The target is 4-oxalocrotonate tautomerase from Gammaproteobacteria, possibly a single domain of it. The site considered here consists mostly of loops, with a few helix and strand residues.

Target sequence: MPIMNIHLIAGAYPDAQIKELLHRCATHYGKVLNSPMERIRVFVDEYRPAMVFVDGKTGAEGAAAAPFFEYIVLEGRPRQEKDDLMTGFTDILEDVLKVTRARIRGACWTVPPEHWGIGGVMASVKRAKEVAARRKAAEQQE

Starting binder, a nanobody: QVQLVESGGGLVQVGGSLRLSCVVSGSIFSLGLMGWYRQAPGKRREMVADISYDGRTWYAGSVKGRFTISRDNAKKTSYLQMNNVKPEDTGVYYCRLFQGNSYWGQGTQVTVSS

Numbering runs sequentially along each chain, without an antibody scheme. Structures and outcomes are computed, not measured: each edit is judged by how a structure predictor rates the interface. Every round builds on the reference, the best design so far. Initially that is the starting nanobody, which has no reliable pose on the target.

## Round 1

What does S52T/W58Y do in CDR2, the binder's second variable loop?

Predicted affinity falls. Neither design docks convincingly, so the loss cannot be traced to a contact or to either edit.

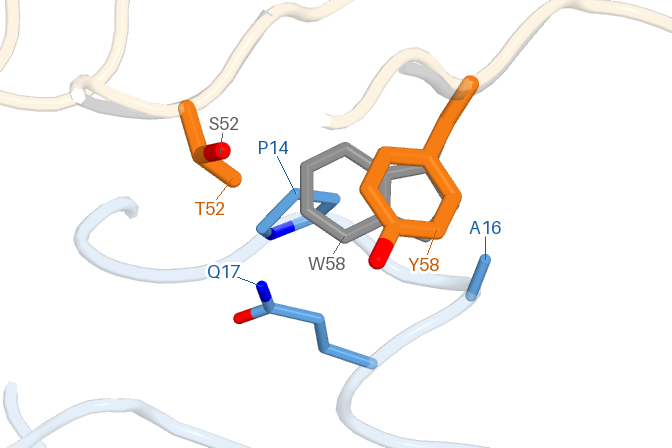
S52T/W58Y near target P14, A16 and Q17, with the old binder overlaid on the new pose, old side chains gray, new ones orange and target residues blue. The close-ups each come from a single predicted structure, whose polar contacts are dashed; a bond that most other predictions lack is treated as absent in the text.

## Round 2

How does L31K/Y53T, spanning CDR1 and CDR2, fare?

It is a predicted loss. The pair adds a charge and removes a ring, but no trustworthy pose shows which matters.

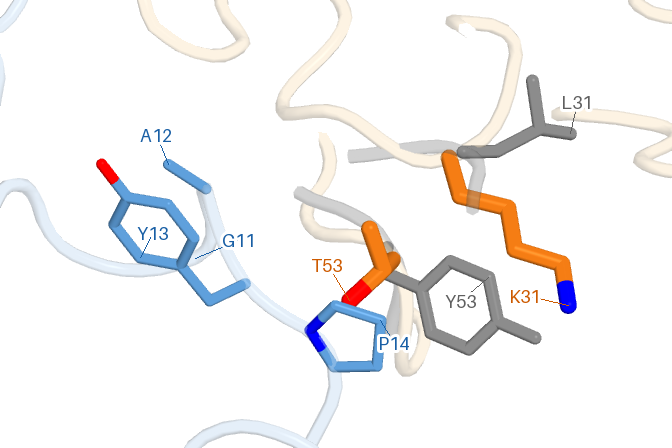
L31K/Y53T beside target G11, A12, Y13 and P14.

## Round 3

What follows from Q99R/G100M in CDR3?

The pair is expected to reduce affinity. Both residues grow, and the binder's placement stays too uncertain to explain the result.

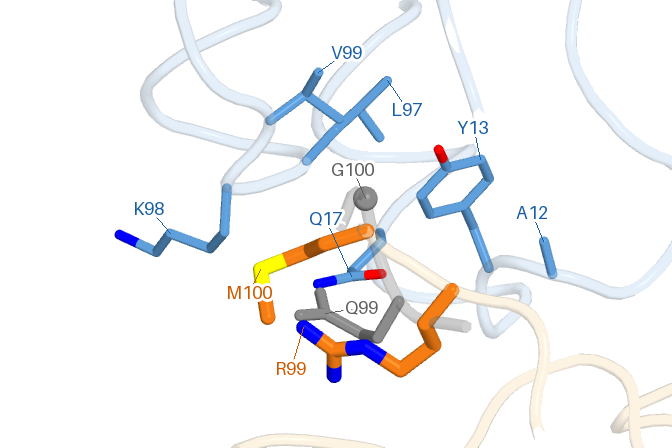
Q99R/G100M with target A12, Y13, Q17 and L97 to V99.

## Round 4

Does F29L in CDR1 change the prediction?

It is inferior by the score. An aliphatic side chain replaces an aromatic one, with no dependable contacts to compare.

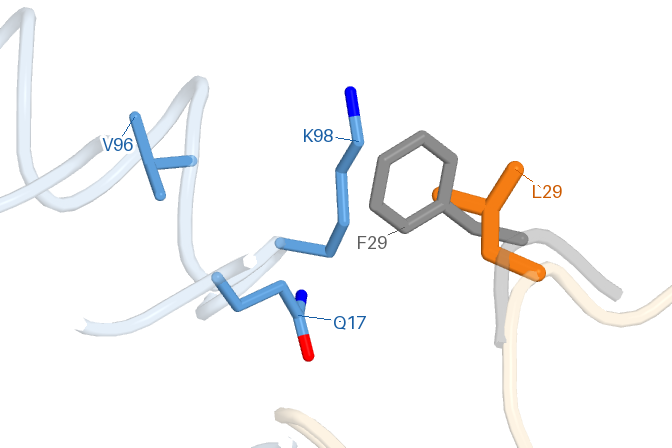
F29L near target Q17, V96 and K98.

## Round 5

What happens with S52M in CDR2?

It is predicted to destabilize the complex. The position may prefer a small residue, though the unresolved pose leaves that a guess.

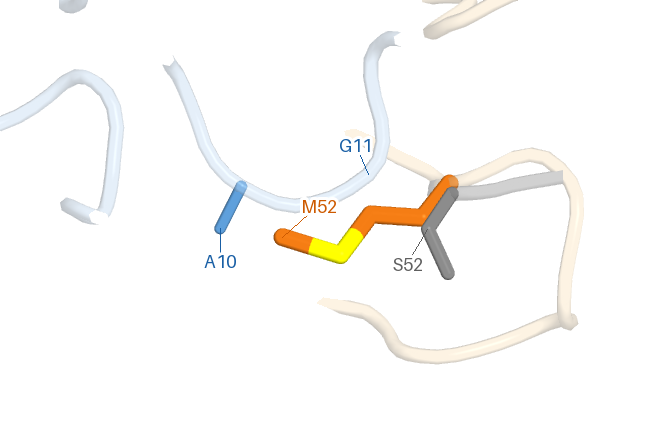
S52M beside target A10 and G11.

## Round 6

How does N101E in CDR3 compare with the reference?

Predicted affinity is essentially unchanged. The added negative charge does not settle the pose, and the edit is not kept.

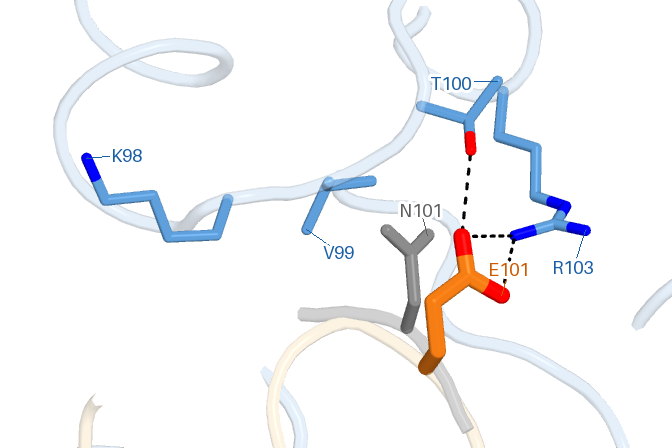
N101E with target K98, V99, T100 and R103.

## Round 7

What is the effect of W58I in CDR2?

Predicted affinity drops. Both designs lacking this tryptophan do worse, which suggests its broad ring is useful, but neither offers reliable contacts.

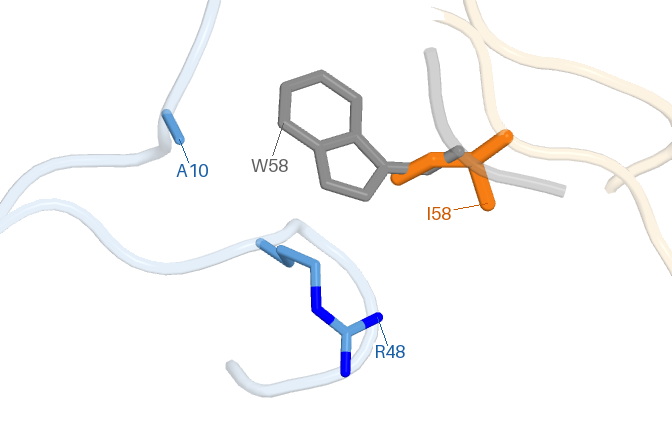
W58I near target A10 and R48.

## Round 8

Where does N101S leave the design?

It is about level by the score. A shorter polar side chain in CDR3 leaves the docking uncertain, and the starting nanobody remains the reference.

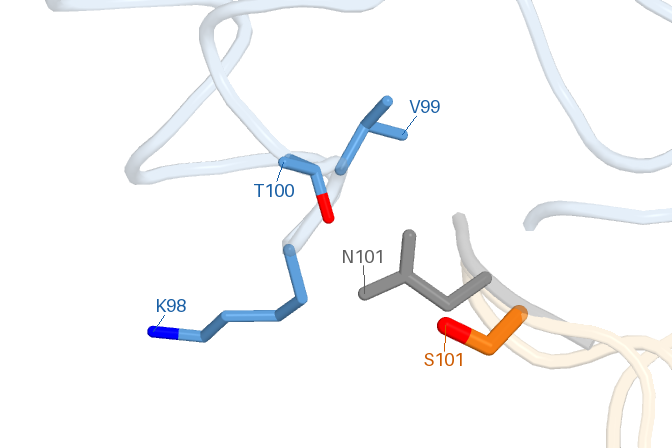
N101S beside target K98, V99 and T100.

## Round 9

What comes of F29Y/Y53W in CDR1 and CDR2?

The pair brings a predicted gain and becomes the reference. A credible pose now emerges. Binder Y29 rests against target Q17 and K98. Binder W53 lies against target G11, P14 and D15, makes a backbone-to-backbone hydrogen bond with G11, and bonds to the backbone of Y13.

Tryptophan's broad ring and hydrogen bond donor plausibly suit a loop with exposed backbone, although the credit cannot be divided between the edits.

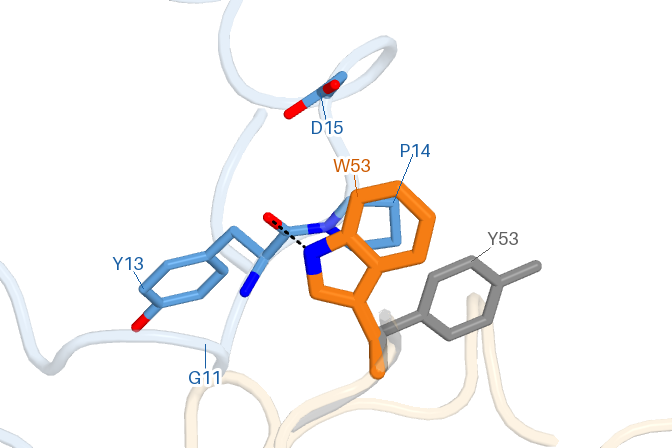
Y53W with target G11, Y13, P14 and D15.

## Round 10

How does R56K/G100Q, in CDR2 and CDR3, perform?

It is expected to reduce affinity. Binder R56 forms a salt bridge with target E46, whereas K56 finds no lasting partner. Binder G100 brushes target Y13, A65 and L97 to V99, while Q100 presses against K98 and V99.

Elsewhere, binder S30 loses its packing against target P14, and binder Y37 and M47 lose hydrogen bonds to the backbone of target G59 and A60, respectively. The bulkier glutamine may shift the binder, but neither edit is isolated.

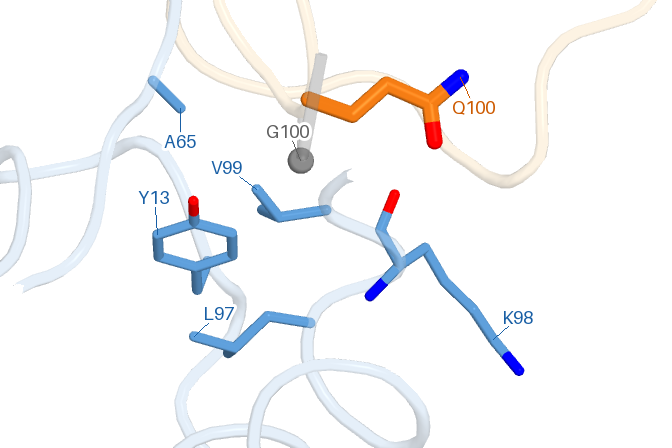
G100Q near target Y13, A65 and L97 to V99.

## Round 11

What does S52E do in CDR2?

Predicted affinity falls sharply. Binder S52 sits against target G11, and with glutamate the pose is no longer reliable. Threonine and methionine here also appear in losing designs, so the space probably suits only a small side chain.

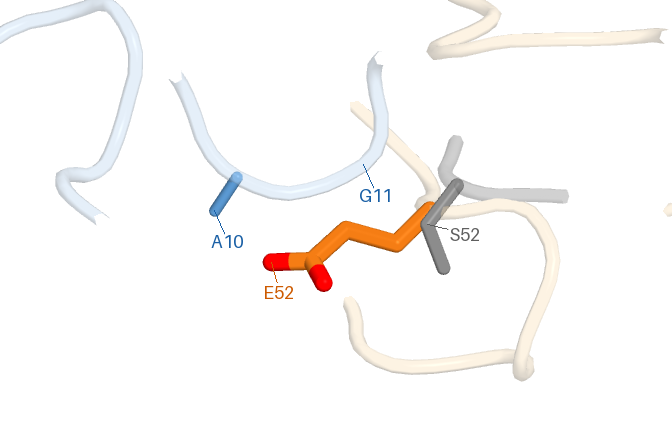
S52E beside target A10 and G11.

## Round 12

Does D50N in CDR2 make a difference?

It gives a predicted loss. Aspartate and its neutral counterpart both only graze target P49, so the direct contact explains little. Binder L33 loses its backbone hydrogen bond with target G11 and its packing against P49, though that need not be the cause.

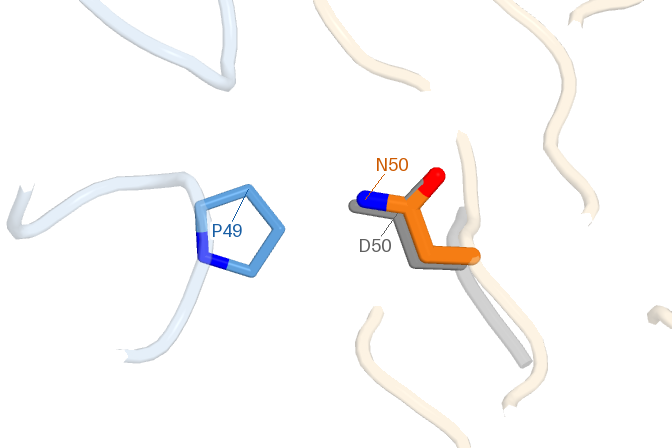
D50N near target P49.

## Round 13

What is the outcome of Q99M/S102Q in CDR3?

Predicted affinity rises, and both edits carry forward. Binder Q102 keeps serine's contact with target A64 and adds a hydrogen bond to the backbone of G62, plausibly through its longer reach. Binder Q99 skims target A12, Q17, L97 and K98, and M99 only the latter two.

Binder Y37 gains packing against target G62, as does binder L33 against G11, while binder R96 loses its bond to the G59 backbone. L33 also gives up the same contacts as in round 12, so they appear dispensable. The new Q102 bond is an attractive explanation, but is not tested alone.

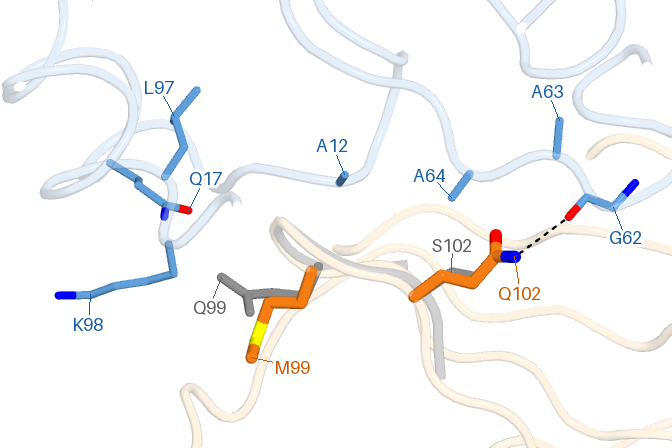
Q99M/S102Q with target A12, Q17, G62 to A64, L97 and K98.

## Round 14

How does I28V/R56K, in CDR1 and CDR2, turn out?

It is superior by the score and becomes the reference. Neither I28 nor V28 holds a contact with the target, and K56 again gives up the salt bridge to target E46. The contacts do not explain the gain. The bridge does seem unnecessary, which makes G100Q the likelier problem in round 10.

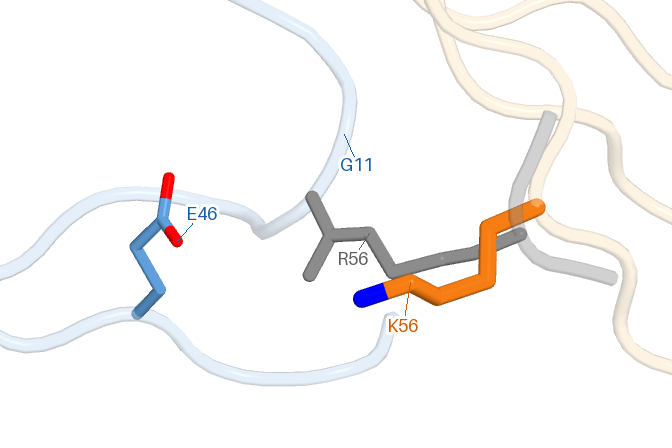
R56K near target G11 and E46.

## Round 15

What follows from L31M in CDR1?

It is expected to enhance affinity and is kept. Neither leucine nor the more flexible methionine engages the target consistently, so any benefit is presumably indirect.

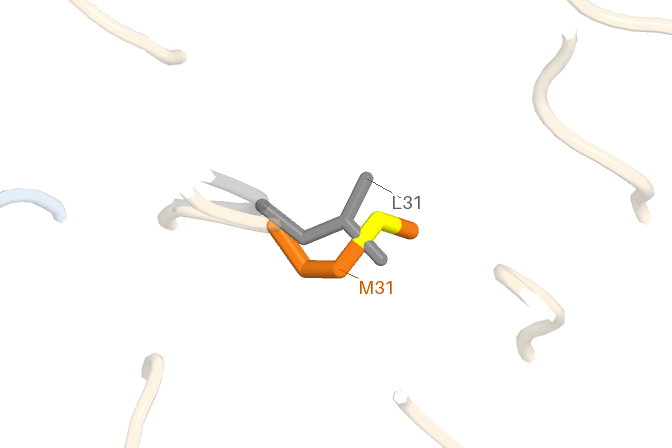
L31M, with no target residue near enough to draw.

## Round 16

How does L33M/F98M, in CDR1 and CDR3, compare?

It is predicted to destabilize the complex greatly. Binder M33 retains leucine's contacts with target G11 and A12 and adds P49. Binder M98 retains phenylalanine's contacts with target I9, A12 and A65 and adds A64.

Touching more residues does not guarantee a better fit. A branched leucine or a rigid ring may match this nonpolar patch better than a flexible chain, though either edit could be responsible.

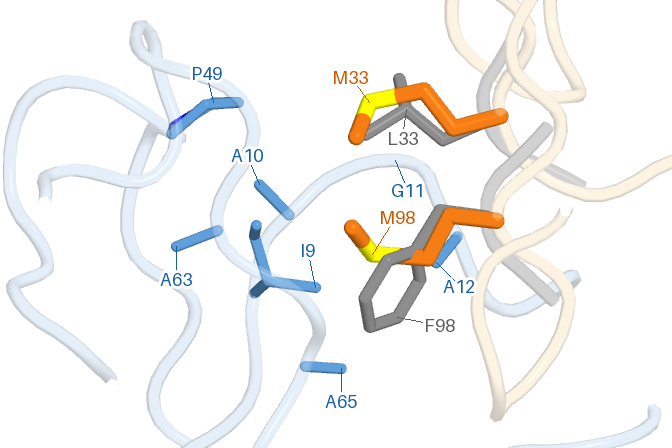
L33M/F98M with target I9 to A12, P49, A63 and A65.

## Round 17

What happens with S30R/G100N in CDR1 and CDR3?

The result is a large predicted loss. Binder R30 leans on target P14, which serine only grazes. Binder N100 settles against target K98, replacing glycine's light touch on Y13 and L97 to V99.

Binder R96 gains hydrogen bonds to the backbone of target G59 and A63, but binder Y37 loses its packing against G62 and binder N101 its bond to the T100 backbone. Every design replacing G100 does worse, suggesting a need for its small size or flexibility, though each carries another edit.

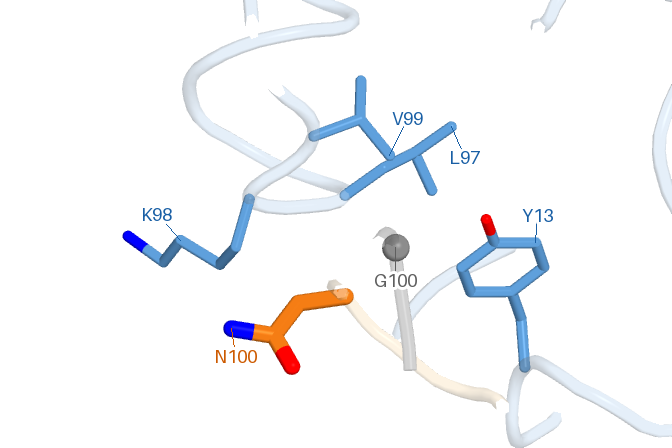
G100N beside target Y13 and L97 to V99.

## What the target wants

The best design comes from round 15. It carries I28V/F29Y/L31M/Y53W/R56K/Q99M/S102Q, has a confidently predicted interface, and is far superior to the start by the score.

Final sequence: QVQLVESGGGLVQVGGSLRLSCVVSGSVYSMGLMGWYRQAPGKRREMVADISWDGKTWYAGSVKGRFTISRDNAKKTSYLQMNNVKPEDTGVYYCRLFMGNQYWGQGTQVTVSS

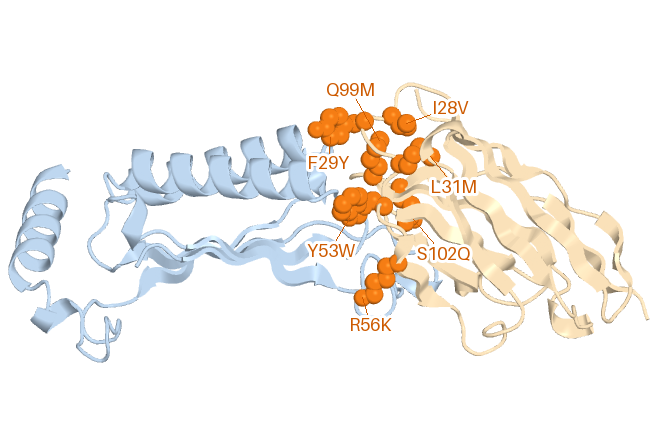
The final complex, with the target pale blue, the binder pale orange and side chains that differ from the start as orange spheres.

The predictions favor close packing and hydrogen bonds to the target's backbone. Along target I9 to D15, that means a broad aromatic at binder W53, a small S52, and nonpolar L33 and F98, with the ring of binder W58 covering target A10 and R48.

Along target G59 to A65, the binder's framework contributes: aromatic Y37 and W104 lie against G62, Y37 bonds to the G59 backbone, M47 pairs backbones with A60, and positively charged R44 forms a salt bridge with E61. These framework positions are untested by edits. The amides at binder Q102 and N101 accompany hydrogen bonds to target G62 and T100, respectively.

The predictions disfavor enlarging binder S52, replacing W58, or putting methionine at both 33 and 98, and they probably favor keeping G100. Extra contacts alone do not ensure a predicted gain, and the salt bridge to target E46 appears optional.